Mutational analysis of a nanobody designed against a Fulvivirga DUF4262 protein

The target was a DUF4262 domain-containing protein from Fulvivirga.

Target sequence: MTSEEKIVSDIKSYGWHIISVFEGSESYQFSYTIGLYRTYNVPELVISGLPREISCSILSHIVEDIKSGKRVGANMKSADYIEGYSCYFGLVDKPKYAEYFGKALWYYNGDNFPMLQCVWPNSDNLFPWETKMVFNQDILFNN

Starting nanobody (VHH), numbered sequentially along the chain: QVQLQESGGGLVQPGGSLRLSCAASGTISKNDIMGWYRQAPGKERELVASIAGESLISYAESVEGRFTISRDNVKNTLYLQMNSLKPEDTAMYYCRDYMRNSWGQGTQVTVSS

Computed backbone of the complex, before any changes:
Amino acid sequence: MTSEEKIVSDIKSYGWHIISVFEGSESYQFSYTIGLYRTYNVPELVISGLPREISCSILSHIVEDIKSGKRVGANMKSADYIEGYSCYFGLVDKPKYAEYFGKALWYYNGDNFPMLQCVWPNSDNLFPWETKMVFNQDILFNN
Amino acid sequence: QVQLQESGGGLVQPGGSLRLSCAASGTISKNDIMGWYRQAPGKERELVASIAGESLISYAESVEGRFTISRDNVKNTLYLQMNSLKPEDTAMYYCRDYMRNSWGQGTQVTVSS
Repeated sequence: MTSEEKIVSDIKSYGWHIISVFEGSESYQFSYTIGLYRTYNVPELVISGLPREISCSILSHIVEDIKSGKRVGANMKSADYIEGYSCYFGLVDKPKYAEYFGKALWYYNGDNFPMLQCVWPNSDNLFPWETKMVFNQDILFNN
Repeated sequence: QVQLQESGGGLVQPGGSLRLSCAASGTISKNDIMGWYRQAPGKERELVASIAGESLISYAESVEGRFTISRDNVKNTLYLQMNSLKPEDTAMYYCRDYMRNSWGQGTQVTVSS
């Protein structure tokens, strides 16, 4: 079974799929969804810079909330996903798609789907644009 | 600035056990995402275990069932209990706090007969 066949199968069977990408020379590791837009008419999701299994757990929690009727949208904050911390949801810029989301671009036959980044904060609950602290987290939108 | 320092490494025979500690010089939130990494000579640093909060735990496949990550939030200390050690576990072990982008200096683990 090819990776593409697996993606299609999972979306058909479960409504969505997670891709995890190892850290590269110019990007931190990241995980993103494929299928949320087709199945639930909501944006896809991405997290940068956290361990794969922790990212998958956070994404799954967000998806379960979406399935129960909770709305997650651009420029929102939520304290529900990392205990003790607020996450910020930013609408990912379309020019970033080719570099990061090749399998989603394949699945949707182009970039006509929204993507939200779930941004995690530092230990002071500050996001990368609010501090000079260096984060090992790529930010895929303009602040 | 909070500093991380690992200890508990050493020389051990195959099948043996070690408990690594990562002490913080100040208070670290009990909710911080933390991990243990290792780096063998000539290899890339790899994640071996991670913990978020008190209970969201993950292990690399190569160590699952043998290693246990835990934390003591009163002592501000992260632990790695390593059992059934193999020569392949020989590496420098580092702890990390993701929310602070902080790394420890490392502690050497050598598994040799």

All structures and effects on binding described here were predicted computationally, and none was measured in the laboratory.

The first candidate, I51T/L56W in CDR2, was predicted to impair binding. I51 had only grazed target I54, and T51 made no stable contact. W56 lay against target helix residues I54 and S57, as the leucine had, while binder N31 lost its packing on target Y85. The two mutations were not separated, and the starting design remained the parent.

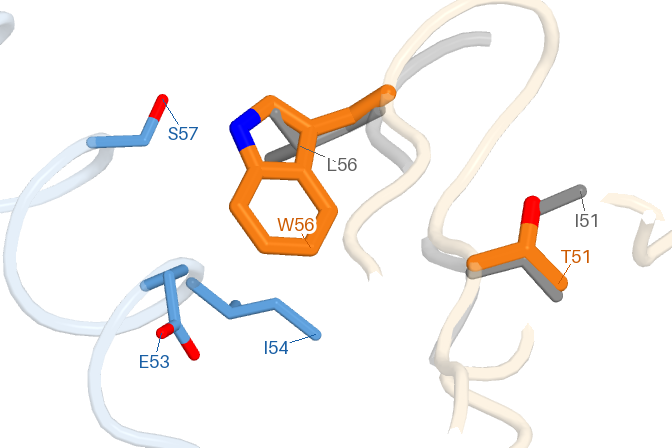
I51T/L56W, with old side chains in gray, new ones in orange, and target E53, I54 and S57 in blue. Each close-up shows one of several predicted models, with close polar atoms joined by dashes; the description keeps to bonds found in a majority of the models.

Versus the parent, the CDR3 variant R100Y was predicted to be the weaker binder. Arginine and tyrosine both rested on target loop residue S123, so the contacts did not explain the difference.

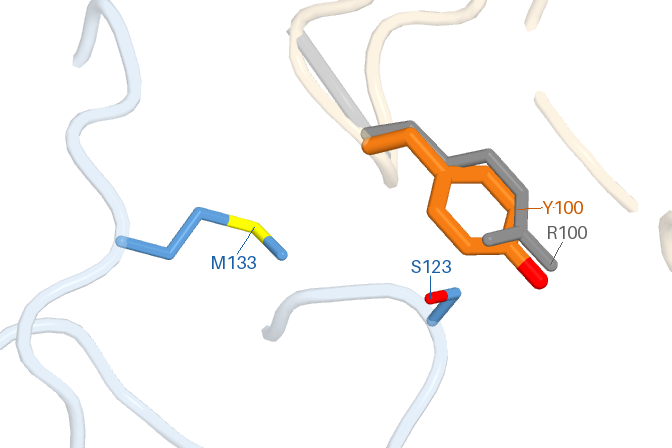
R100Y with target S123 and M133.

Modeling suggested that, upon N31Y/R100L, the binder gained affinity. In CDR1, N31 had packed against target E83 and Y85, and Y31 also covered the intervening G84, where the lack of a side chain may let a ring lie close to the backbone. L100 kept the contact with target S123. Binder Y98 reached target W120, binder M99 left target I82, and binder E54 came near the similarly charged target E83. Neither mutation could be credited alone, and both entered the parent.

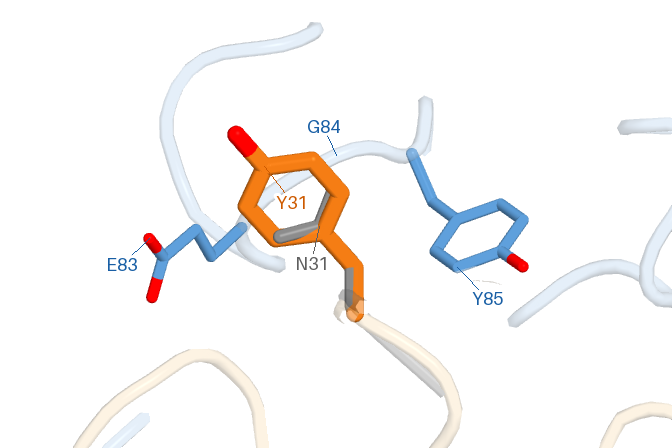
N31Y with target E83, G84 and Y85.

S58H/Y98V was predicted to impair binding severely. In the parent, S58 in CDR2 touched target E53, and Y98 in CDR3 lay against target L50, P51 and W120. The candidate could not be placed on the target with confidence, so its contacts were unknown. Removing a large ring from that hydrophobic patch was a plausible cause, although the histidine may have contributed.

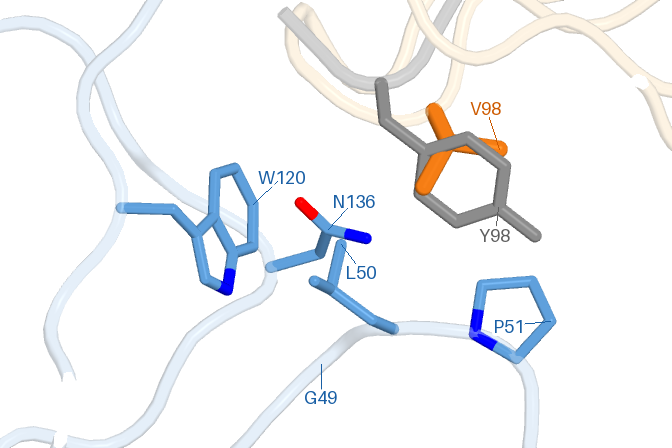
Y98V with target L50, P51, W120 and N136.

Compared with the parent, the CDR3 variant R96K was expected to bind about equally well. Both positively charged side chains only brushed target N136, consistent with a conservative exchange at the edge of the interface. The parent kept R96.

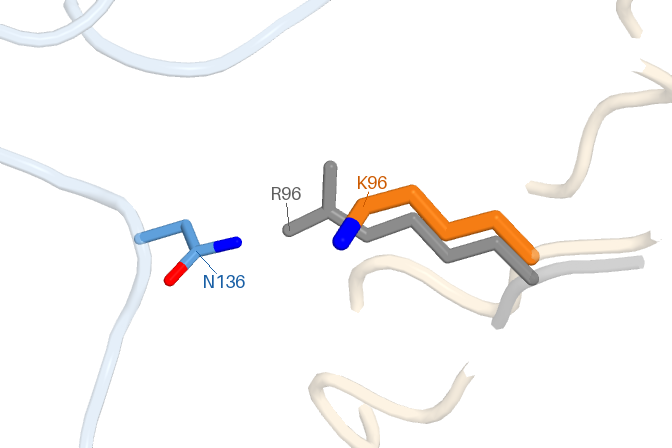
R96K with target N136.

Modeling suggested that, upon M99F in CDR3, the binder lost much of its affinity. M99 had packed among target Y85, W120, N122 and S123. F99 kept the main-chain hydrogen bond to target S123 but traded target N122 for I82. Binder Y98 lost contact with target W120, binder L56 left target S57, and binder E54 moved away from target E83. The rigid ring may have fitted poorly where flexible methionine could adapt.

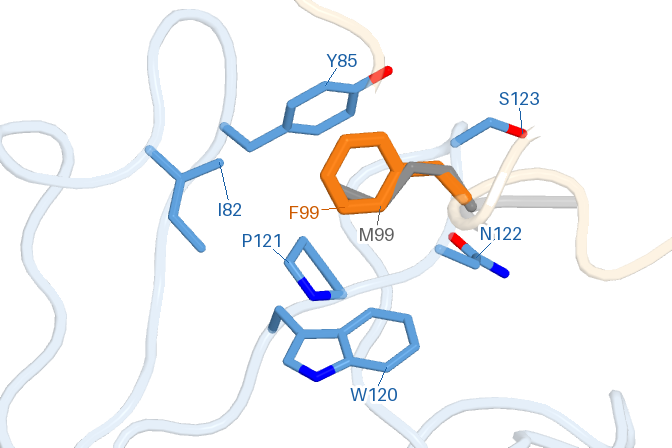
M99F with target I82, Y85, W120, N122 and S123.

I33Y in CDR1 was predicted to weaken binding greatly. I33 had sat against target L50 and I54, whereas Y33 contacted target L50 and W120 and hydrogen-bonded to the backbone of target P121. The binder shifted, apparently to accommodate the larger side chain. Its K30, D32 and E54 gained packing on target S123, Y85 and E83, respectively, but its Y31 lost the whole target stretch from E83 to Y85.

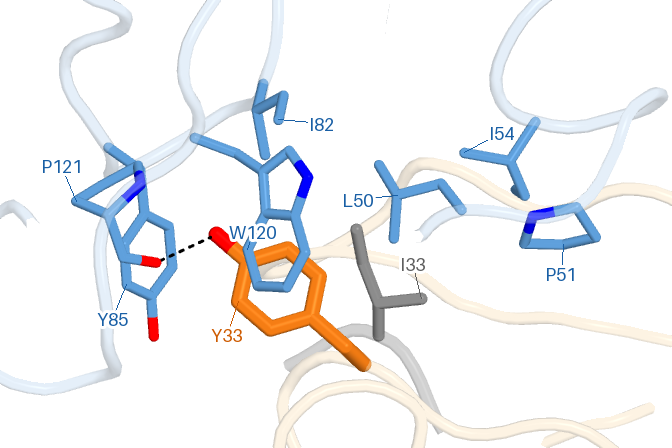
I33Y with target L50, I54, Y85, W120 and P121.

Against the parent, the L100Y variant was modeled as the weaker binder. Y100 packed against target S123, as leucine had. Binder D32 gained a hydrogen bond to that serine, and binder M99 reached target P121. These additions did not account for the loss, but tyrosine had now fared worse than both arginine and leucine at this position.

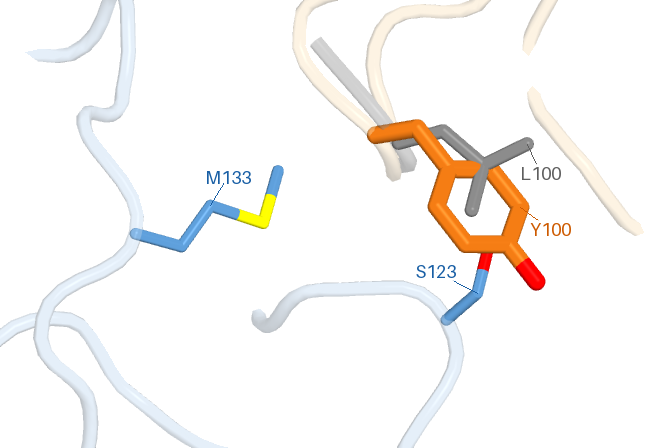
L100Y with target S123 and M133.

Modeling indicated that M99T sharply reduced affinity. The short, branched threonine still touched target W120 and N122, but lost target Y85 and S123, including the main-chain hydrogen bond. Binder I33 and Y98 lost target I54 and W120, respectively, while binder D32 gained a backbone hydrogen bond with target Y85. Together with M99F, this suggested that the site suited a long, flexible, nonpolar side chain.

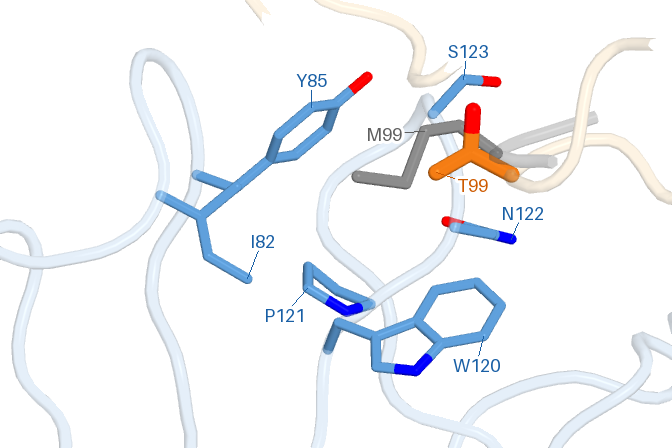
M99T with target Y85, W120, N122 and S123.

S50W in CDR2 was predicted to impair binding markedly. S50 had made only glancing contact with target P51 and I54, while W50 pressed against both and against target E53. Binder D32 gained a hydrogen bond to target S123, but binder L56 came off target S57. The bulky indole may have crowded the start of the target helix.

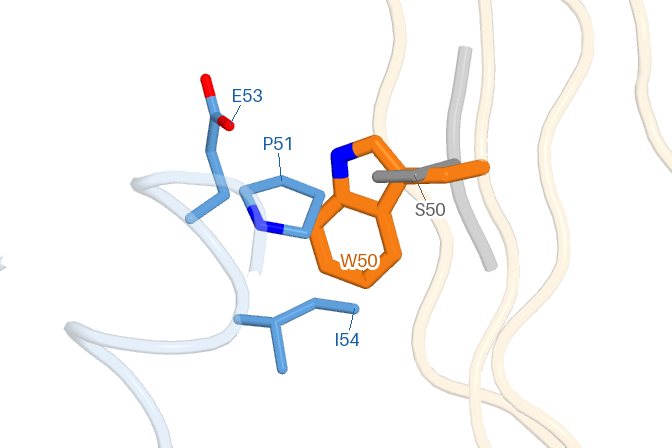
S50W with target P51, E53 and I54.

Versus the parent, the CDR1 variant S29L was predicted to be the stronger binder. S29 had lightly touched target Y85, and L29 had no persistent target contact. However, binder D32 gained a hydrogen bond to target S123, and binder S50 and E54 settled against target I54 and E83, respectively. The benefit was presumably indirect, perhaps through the shape of CDR1. S29L was carried forward.

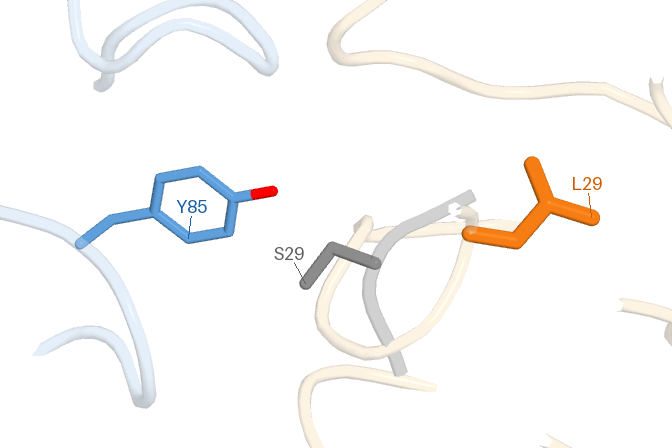
S29L with target Y85.

Modeling suggested that, upon R96Y, the binder gained affinity. Where arginine had only skimmed target loop residue N136, tyrosine formed a hydrogen bond with it. Its rigid ring probably positioned the hydroxyl beside the amide in a way that neither flexible arginine nor lysine could match. This candidate became the parent.

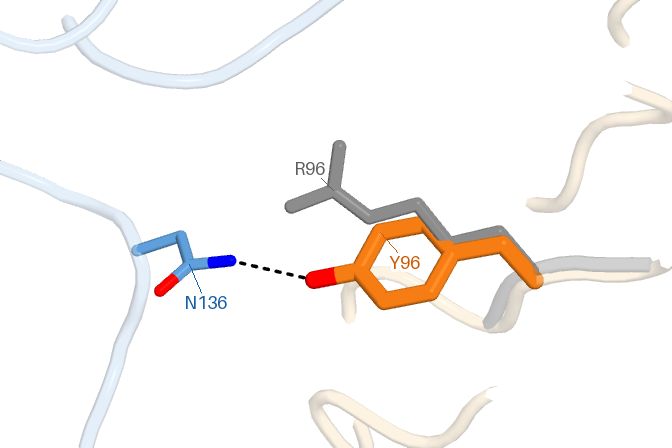
R96Y with target N136.

D32N/A52Q was predicted to make little difference to binding. In CDR1, N32 kept the aspartate's hydrogen bond to target Y85 but not the one to target S123. In CDR2, Q52 replaced alanine's contact with target I54 by packing on target I82 and hydrogen-bonding to the backbone of target E83. Binder M99 also reached target P121. Gains and losses may have canceled, and neither mutation was kept.

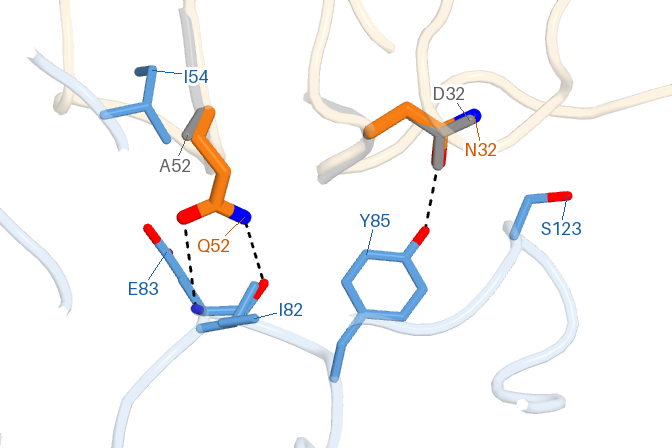
D32N/A52Q with target I54, I82, E83, Y85 and S123.

Relative to the parent, the L100V variant was computed to be about as good a binder. The shorter valine reduced leucine's packing on target S123 to marginal contact with target S123 and M133. Binder D32 lost its hydrogen bond to that serine, while binder M99 gained target P121. Close packing at position 100 therefore seemed dispensable, and the parent was unchanged.

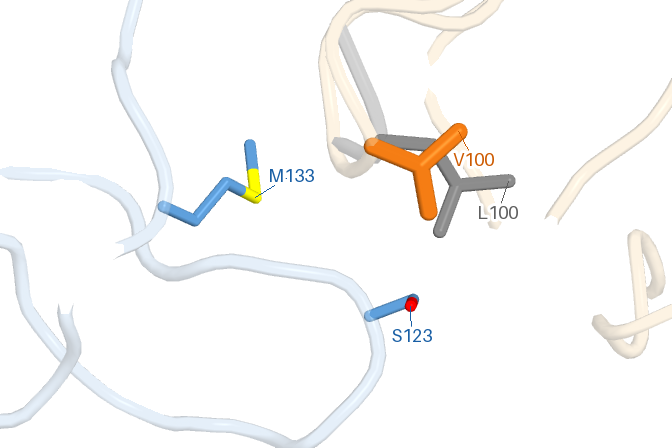
L100V with target S123 and M133.

Modeling suggested that I33L/A52L caused a large loss of affinity. L33 added target I54 to the existing contact with target L50, and L52 added target I82 to that with target I54. Meanwhile, binder Y98 and E54 lost their packing on target L50 and E83, respectively. Two leucines meeting at target I54 may have crowded the interface, but neither was tested alone.

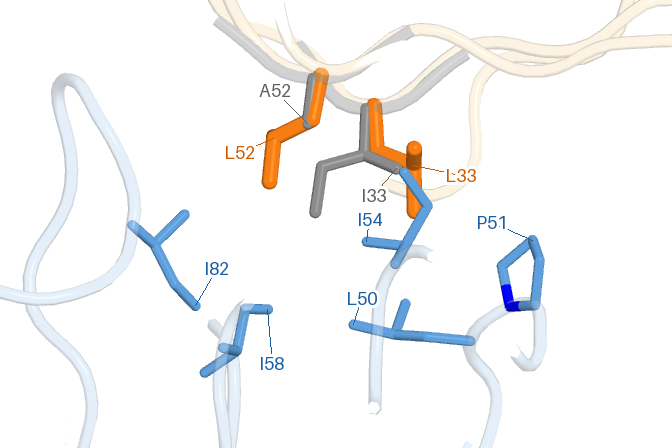
I33L/A52L with target L50, P51, I54 and I82.

D32Y was predicted to impair binding severely. Tyrosine lay against target Y85 and S123 but made neither of the aspartate's hydrogen bonds to them. Binder E54 lost its backbone hydrogen bond with target E83 and binder Y98 left target W120, although binder M99 reached target P121. Since asparagine had been tolerated alongside A52Q, the position appeared to suit a small polar side chain, with or without charge.

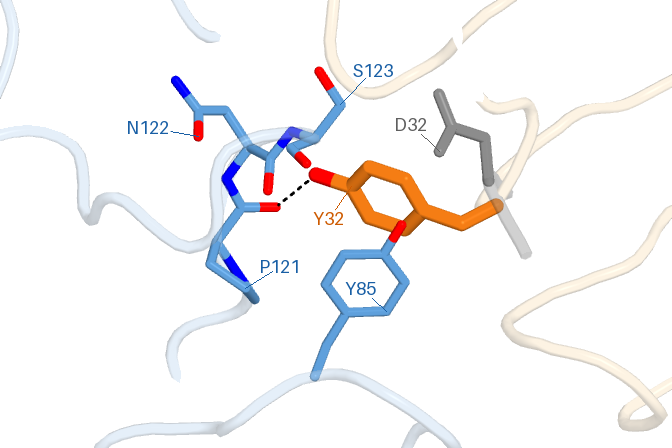
D32Y with target Y85, P121, N122 and S123.

Versus the parent, the Y98F variant was expected to bind about equally well. Phenylalanine preserved the packing on target L50, P51 and W120, implying that the ring mattered more than the hydroxyl on this nonpolar surface. The parent kept Y98.

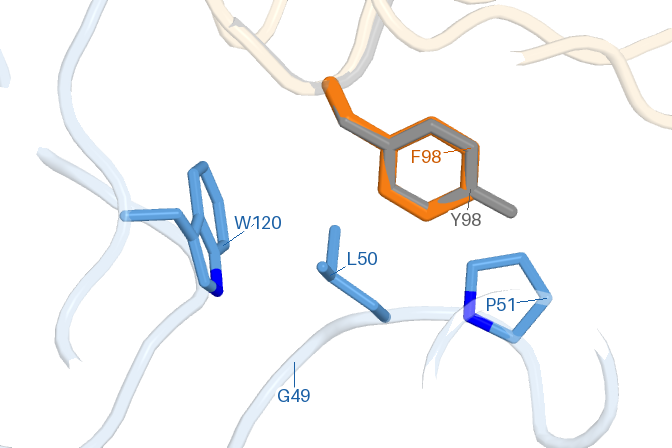
Y98F with target G49, L50, P51 and W120.

Modeling suggested that, upon S58A, the binder retained its affinity. Alanine rested against target E53 as serine had, so the hydroxyl seemed to contribute little in this parent. The mutation was not adopted.

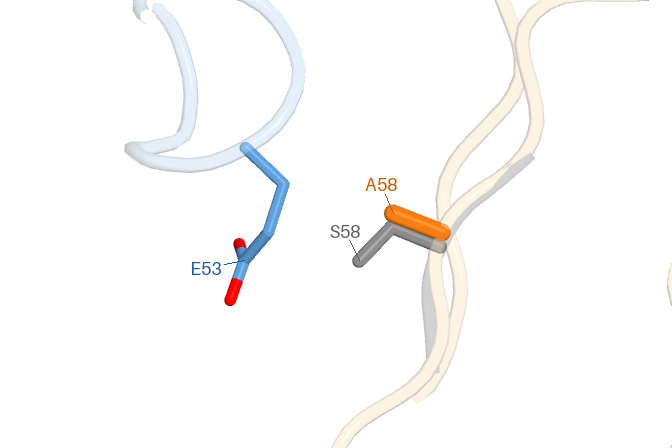
S58A with target E53.

The best design overall was S29L/N31Y/R96Y/R100L. It was predicted to bind far better than the starting nanobody, and its interface was modeled with confidence.

Final sequence: QVQLQESGGGLVQPGGSLRLSCAASGTILKYDIMGWYRQAPGKERELVASIAGESLISYAESVEGRFTISRDNVKNTLYLQMNSLKPEDTAMYYCYDYMLNSWGQGTQVTVSS

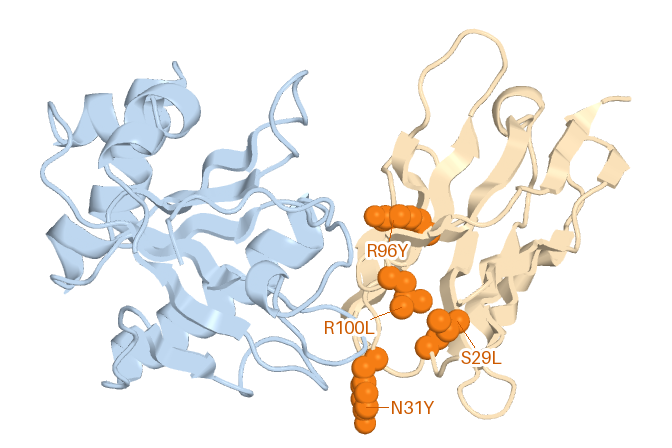
The final complex, with the target in pale blue, the binder in pale orange and the side chains of S29L/N31Y/R96Y/R100L as orange spheres.

Overall, the predictions favored a binder with a closely fitted hydrophobic center. This comprised an aromatic ring at position 98, either tyrosine or phenylalanine, over target L50, P51 and W120, and isoleucine at 33 against target L50. It also included flexible methionine at 99, lying beside target Y85 and W120 with its main chain bonded to target S123. Binder L47, S50, A52 and L56 covered target P51 and the adjoining helix.

Around that center, the predictions favored well-placed polar groups: a small hydrogen-bonding residue at 32 facing target Y85, and tyrosine at 96 facing target N136. Binder N101, which was never varied, also bonded to target N136 and the backbone of target V134. Tyrosine at 31, along the target loop from E83 to Y85, was favored jointly with leucine at 100, and leucine at 29 helped without steady contact. Valine at 100 and alanine at 58 were tolerated.

The predictions disfavored the aromatic replacements tried at binder positions 32, 33, 50, 99 and 100, as well as threonine at 99 and the pairs I51T/L56W, S58H/Y98V and I33L/A52L. Larger side chains often made new contacts while existing ones disappeared elsewhere, so extra local packing was a poor guide to predicted binding unless the rest of the interface held.